# Side-chain swaps in a minibinder for a Sphingomonas DUF4174 protein

The starting design was an 81-residue minibinder, modelled with its third and fourth helices and its C-terminal loop against a DUF4174 domain-containing protein from Sphingomonas. Every structure and binding effect described here was computed, not measured.

Target sequence: MVILLAVALAASPTLAQMRWDRRVLIVAAPSPQDPELAEQRRILDNWTTKRDERDLTVVEIVGDQVRGAGDNAPALRRKFRLPPTFTAILIGKDGGENLRSAHPFPAVVLERTIDAMPMRRAGRR

Starting binder: SEDEEQDDRDFAEVMRIVKTQDLDDPEVIKRIKEILRRLDARGLSPKFFIEIMTAILQRATPKVGLELMQAIGITVNPKSF

Here is the predicted structure of the unmutated complex.
């Protein structure tokens, strides 16, 4: 009983299930040791309050592992046509790709891009 | 190395321009784009990328910011602006 509840609370939604609820930052890297992955993590760890205010879910795709979403890595790599190198992608609540970069996004880039989005401008989260 | 020294000079020059010159001046924008394209072509370091984009977005209008983000290799969906 308690074990089943704990497992259910730990389950991650798919990107499809997050549509219209969450913005998504895809952070894809070839390995856990990728220095651009480490830098993107540092930026996000220093930007938690404003990230949470903007309903932003971070989805990491590192090698064959996915964290933050219930989708599998091969499916996400195909969906976003990810190269074998570091890639970051900002996805709006409508599921549309807004930004794509081979480098980690600075917090200010994420903040200003999200704040320009239609739902954000309309006074919604 | 020679590439690292050139990157340092290009980084210093673009940061000076971004912080001190009129970012609505077409000739200033053209000059920034030229430097950004050189940096990007040599494999711009994550550190320089982050510092340059932060400085640009502190002063640039949305239109200029979009244009310069694209010059440094960010793909931008026009619906975002």
């Amino acid at each position: 009983m308690v074990i089943l509840l704990a497992v259910a609370l730990a389950a991650s939604p798919t990107l499809a299930q997050m549509r219209w609820d969450r913005r998504v930052l895809i952070v894809a890297a070839p390995s856990p040791q990728d220095p651009e992955l480490a830098e993107q993590r540092r930026i996000l760890d220093n930007w938690t309050t404003k990230r949470d205010e903007r309903d932003l879910t971070v989805v990491e795709i590192v090698g064959d592992q996915v964290r933050g979403a219930g989708d599998n890595a091969p499916a996400l790599r195909r969906k976003f046509r990810l190269p074998p190198t570091f890639t970051a992608i900002l996805i709006g609540k409508d599921g549309g790709e807004n930004l794509r970069s081979a480098h980690p996004f600075p917090a200010v880039v994420l903040e200003r891009t999200i704040d320009a989005m239609p739902m954000r401008r309309a006074g919604r989260r | 190395s020679e590439d690292e020294e050139q990157d340092d000079r290009d980084f210093a020059e673009v940061m000076r321009i971004v912080k001190t010159q009129d970012l609505d001046d077409p000739e200033v924008i053209k000059r920034i784009k030229e430097i950004l394209r050189r940096l990007d072509a040599r494999g711009l370091s994550p550190k320089f990328f982050i510092e340059i984009m932060t400085a640009i977005l502190q002063r640039a209008t949305p239109k200029v910011g979009l244009e310069l983000m694209q010059a440094i290799g960010i793909t931008v969906n026009p619906k975002s602006f």

Along binder helix 3, P46 rested on target E36, F49 and I50 lay around target P106, and L57 met the target's V108, V109 and R112. From helix 4, binder M69 also reached target V109. The binder's tail ran beside a target strand, with I74 against target L99 and F105, and with T75 and N77 making backbone hydrogen bonds to target R100 and N98, respectively.

## 1. L57→E/I74→D

The first variant combined L57→E with I74→D, and its predicted affinity was lower than the starting design's. It could not be placed reliably on the target. Both binder positions had touched hydrophobic side chains, where burying a carboxylate is probably costly, though the effects of the swaps cannot be separated. The start remained the working design.

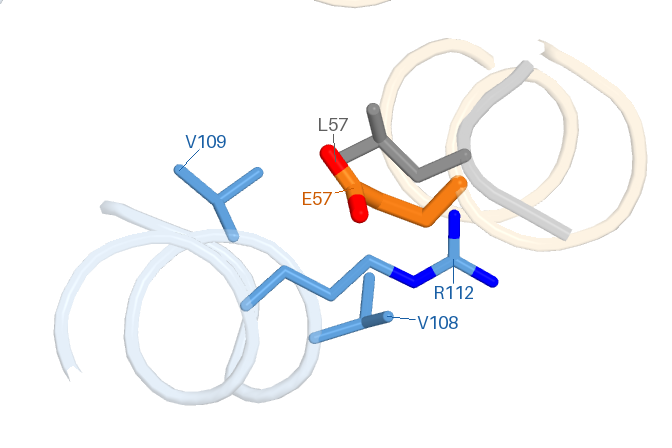
L57→E beside target V108, V109 and R112, with the variant overlaid on the earlier pose, the old side chain in gray, the new one in orange and target residues in blue. In every panel, a dashed line is a polar contact in that particular model; a bond that most other predictions lack is treated as absent in the text.

## 2. L57→F

With L57→F, the modelled interaction got much stronger. Phenylalanine kept leucine's contacts with target V108, V109 and R112, including the backbone hydrogen bond to R112, and its broad ring may cover this patch more fully. Elsewhere, binder P62 reached target R112, binder M69 met target L99, and the backbone of binder L44 bonded to target H103. This became the working design.

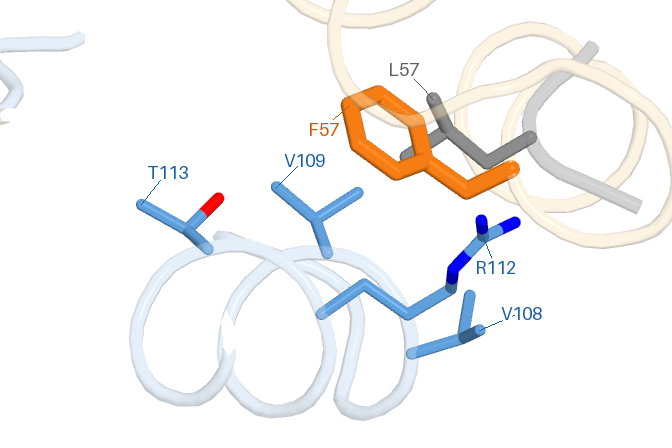
L57→F with target V108, V109, R112 and T113.

## 3. F49→V/T54→L

The helix 3 pair F49→V/T54→L scored far below the working design. Valine still touched target H103, while binder position 54 shifted from target V108 to P106. The binder also lost L44's bond to target H103 and M69's contact with target L99. Shrinking one side chain and enlarging another may have unsettled the helix, but neither can be blamed individually.

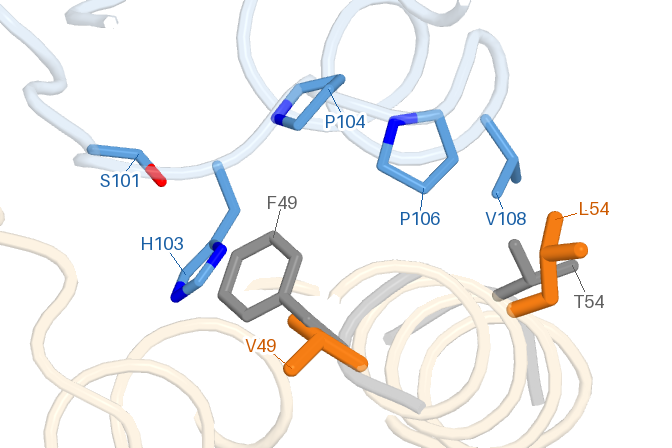
F49→V/T54→L with target S101, H103, P104, P106 and V108.

## 4. F57→D

Computed binding went down sharply with F57→D, and no dependable arrangement of the complex emerged. Aspartate might seem a natural partner for target R112, but the ring it replaced also covered target V108 and V109. A short, charged side chain probably suits those valines poorly.

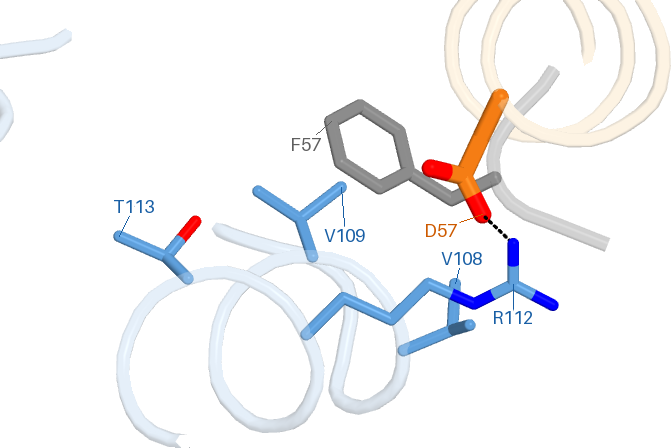
F57→D near target V108, V109, R112 and T113.

## 5. F57→I

F57→I was predicted to destabilize the complex greatly. Isoleucine held on to target V108 and R112 but no longer reached V109. Binder A60 and P62 lost their contacts with target R112, and binder L44 its bond to target H103. Hydrophobicity alone seems insufficient here: a side chain that branches close to the backbone fills space differently from a ring.

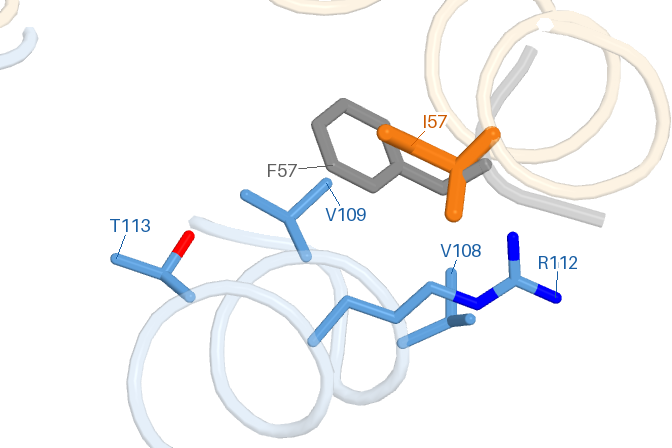
F57→I alongside target V108, V109, R112 and T113.

## 6. G73→Y/T75→E

In the tail, G73→Y/T75→E gave much lower predicted affinity. The binder's placement became uncertain. Before, G73 had only grazed target R100, while T75 paired with that residue's backbone. Losing glycine's flexibility or adding a charge could have disturbed the loop, but this variant cannot distinguish those explanations.

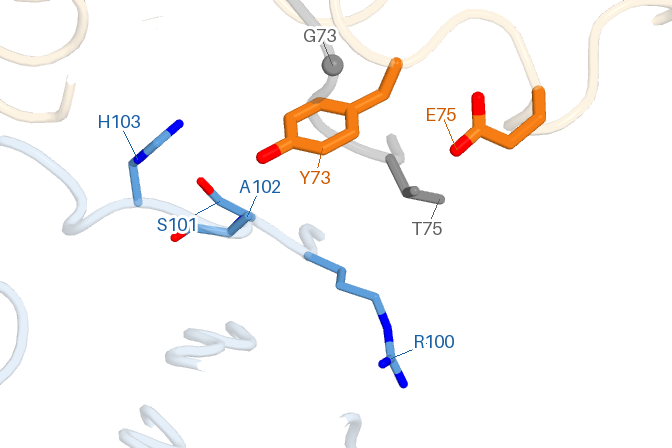
G73→Y/T75→E overlaid on the earlier pose, with target R100, S101, A102 and H103.

## 7. M69→R

The modelled interaction became far weaker with M69→R, and the variant had no trustworthy bound position. Methionine had lain against target L99 and V109. Arginine is also long and flexible, but its charged tip would probably find little to replace water between those hydrocarbon side chains.

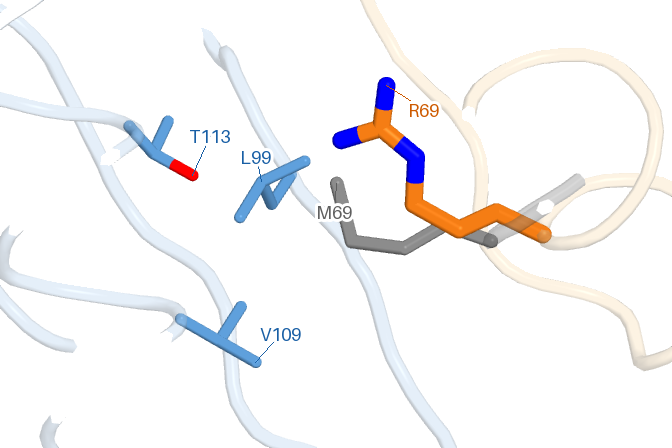
M69→R with target L99, V109 and T113.

## 8. P62→K

P62→K, in helix 4, scored far below the working design. Proline had rested against target R112, so lysine may have brought like charges together, and removing proline may also have altered the local backbone. The complex was too uncertain to confirm either idea.

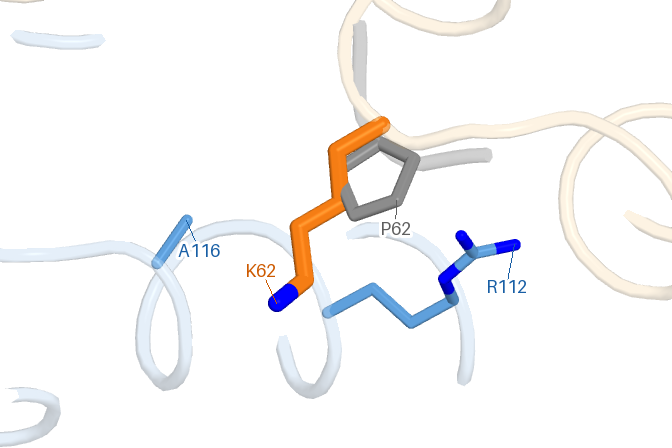
P62→K near target R112 and A116.

## 9. S80→Q

Predicted affinity was essentially unchanged by S80→Q. Like serine, glutamine touched target N98 and hydrogen-bonded to it, which suggests that this tail position has room for a longer polar group. The working design kept serine.

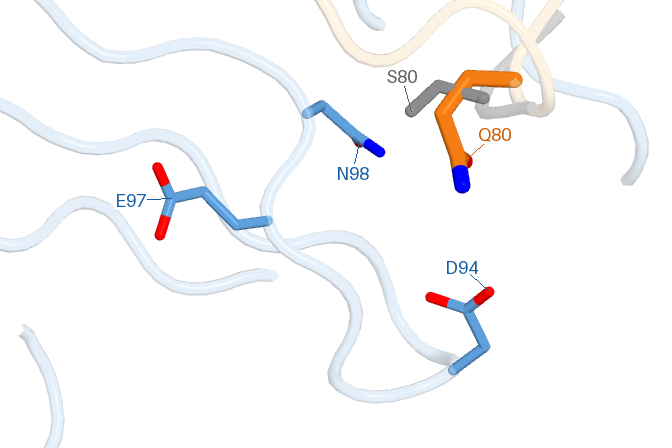
S80→Q with target D94, E97 and N98.

## 10. L66→Y

Computed binding went down with L66→Y. Leucine had only brushed target L99 and T113, whereas tyrosine pressed against L99 and hydrogen-bonded to T113's side chain and backbone. Binder I50 also gained contact with target I43. However, binder L44, T54 and M69 lost their respective contacts with target H103, V108 and L99. Making room for the ring may have cost more than its new bonds returned.

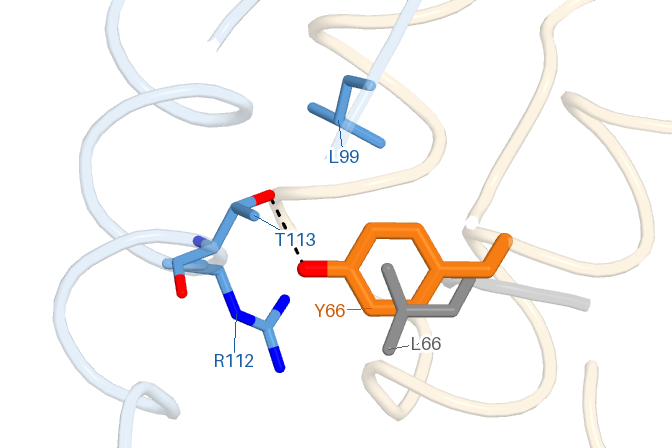
L66→Y beside target L99, R112 and T113.

## 11. N77→L

The swap N77→L was predicted to destabilize the complex severely. Backbone pairing with target N98 survived, but leucine could only lean on target E97, whose backbone had been hydrogen-bonded to the asparagine. The tail's end also rearranged, with binder F81 leaving target A116 for D94 and P118. The asparagine amide probably helps pin the tail in place.

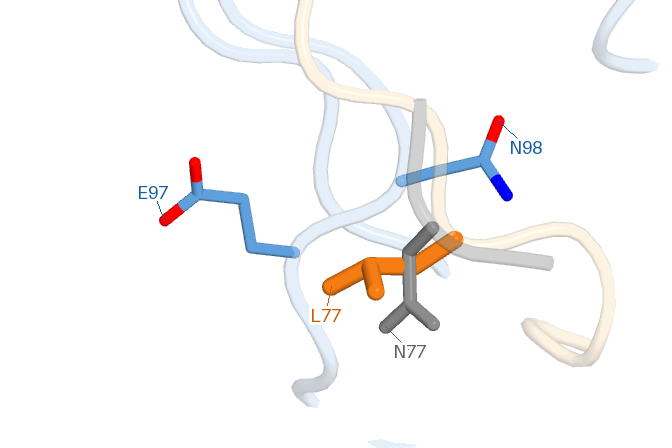
N77→L with target E97 and N98.

## 12. F57→W

F57→W made the modelled interaction weaker. Tryptophan preserved phenylalanine's contacts with target V108, V109 and R112, and only the bond from binder L44 to target H103 disappeared. The local contacts do not explain the decline, although the larger ring may have nudged the helix. Phenylalanine stayed.

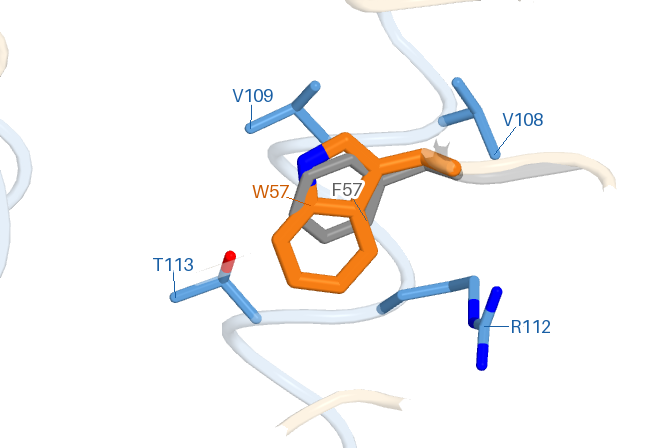
F57→W against target V108, V109, R112 and T113.

## 13. F81→Q

At the binder's C-terminus, F81→Q scored about level with the working design. The residue gave up target T113, A116 and R121, instead touching target W20, D94 and P118 and hydrogen-bonding with R23, D94 and M119. Such different partners at so little cost suggest that the tip can settle in more than one place. The swap was not kept.

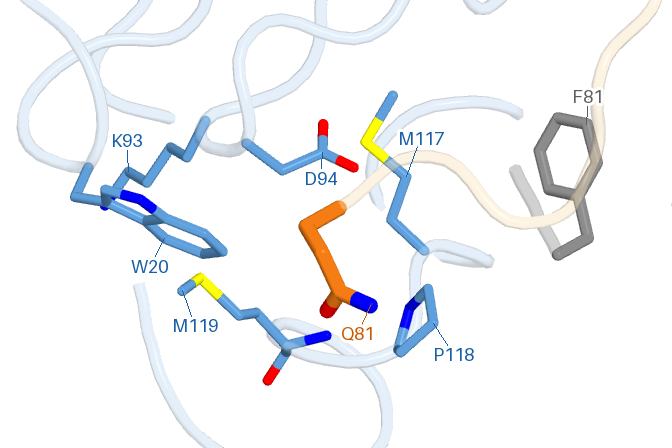
F81→Q with the old binder overlaid on the new pose, showing target W20, K93, D94, M117, P118 and M119.

## 14. P46→S

Predicted affinity was much higher with P46→S. Proline had simply rested on target E36. Serine kept that contact and added hydrogen bonds to target E36 and H103, while binder L44 released its own bond to H103. Proline has no hydrogen-bond donor, so serine plausibly makes better use of this polar site. The swap joined L57→F in the working design.

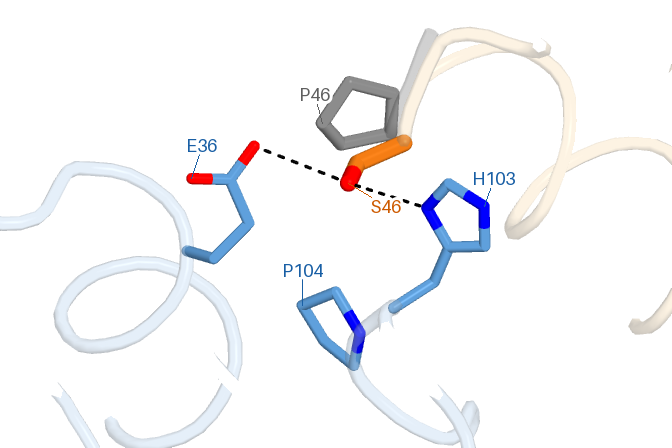
P46→S with target E36, H103 and P104.

## 15. P62→L/I74→V

With P62→L/I74→V, computed binding went up. Leucine lay against target R112 as proline had, and valine retained target S101 and F105 while losing L99. These contacts offer no clear reason for the gain, and neither swap was tried alone. Both were carried into the working design.

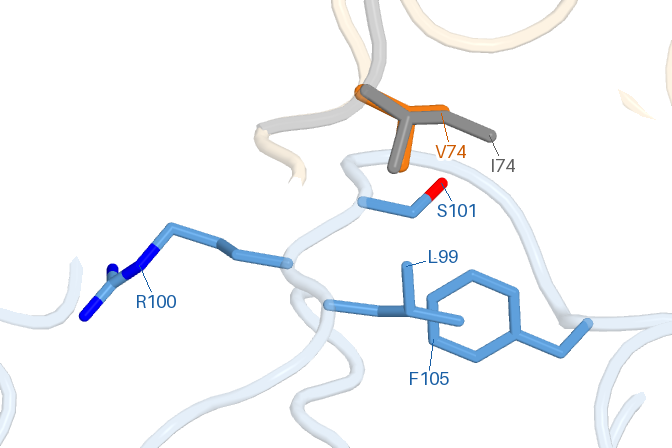
I74→V among target L99, R100, S101 and F105.

## 16. T75→S

T75→S left the modelled interaction about as strong as before. Serine maintained the backbone pairing with target R100 and also rested against that residue. Threonine's methyl group appears dispensable, as might be expected for a bond made by the main chain. The working design retained T75.

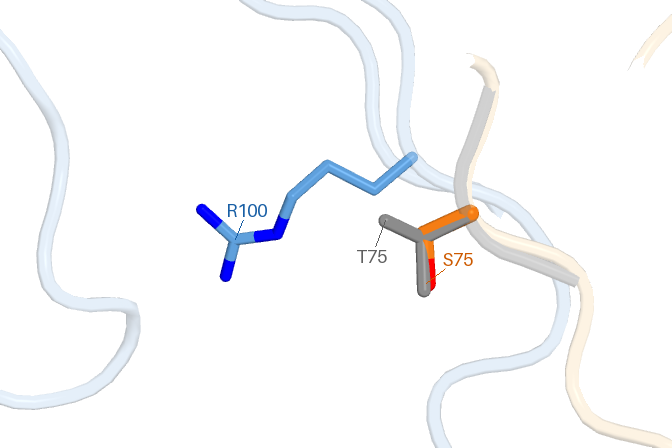
T75→S next to target R100.

## 17. S46→N

S46→N made little difference to predicted affinity. Asparagine reproduced serine's hydrogen bonds to target E36 and H103 and additionally touched target P104. The ability to make those bonds seems to matter more than which small polar residue supplies them. Serine stayed in place.

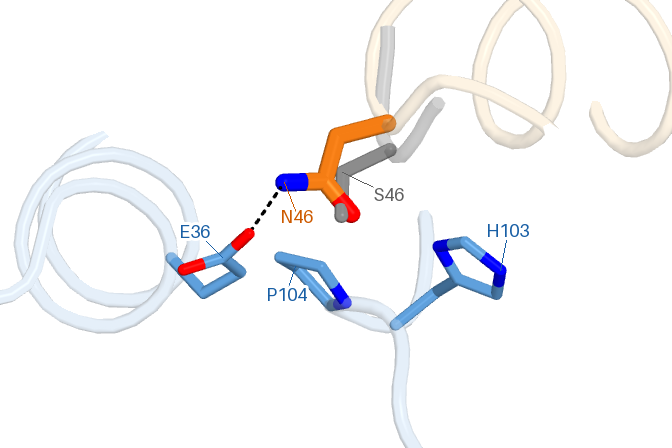
S46→N beside target E36, H103 and P104.

## 18. S80→D

Computed binding held roughly steady with S80→D. Aspartate kept the hydrogen bond to target N98 but brought a negative charge close to target D94. Water or movement of the tail may have softened the repulsion. The swap was not adopted.

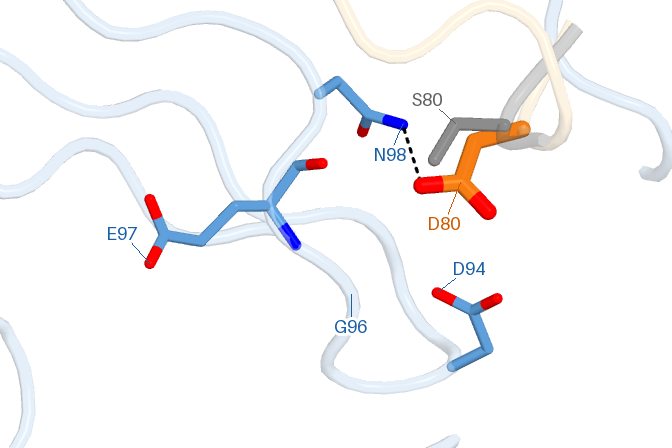
S80→D with target D94, G96, E97 and N98.

## The final design

The best design carried P46→S/L57→F/P62→L/I74→V. It scored far above the start, and its interface was predicted with confidence.

Final binder: SEDEEQDDRDFAEVMRIVKTQDLDDPEVIKRIKEILRRLDARGLSSKFFIEIMTAIFQRATLKVGLELMQAIGVTVNPKSF

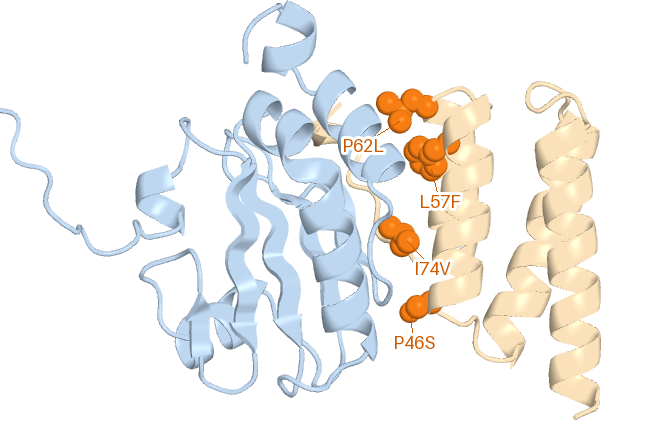
The whole final complex, with the target in pale blue, the binder in pale orange and the side chains that differ from the start as orange spheres.

## What this target wants from a binder

The predictions favor a well-fitted hydrophobic center with polar contacts on either side. At binder position 57, facing target V108, V109 and R112, phenylalanine did better than tryptophan and far better than leucine, isoleucine or aspartate. Methionine suits binder position 69, against target L99 and V109. Leucine at binder position 62 and valine at 74 were favored as a pair.

At binder position 46, the models prefer a small polar residue, serine or asparagine, that can hydrogen-bond to target E36 and H103. In the tail, they favor backbone pairing with target N98 and R100, with binder N77 bonding to the backbone of target E97. Binder position 75 accepted serine, and positions 80 and 81 tolerated the polar replacements tried.

The predictions argue against charge at the hydrophobic center, lysine at binder position 62 beside target R112, tyrosine at binder position 66 and leucine at 77. They also disfavor F49→V/T54→L and G73→Y/T75→E as combinations. Added contacts did not reliably raise predicted affinity, so a swap is best judged by what happens across the whole interface.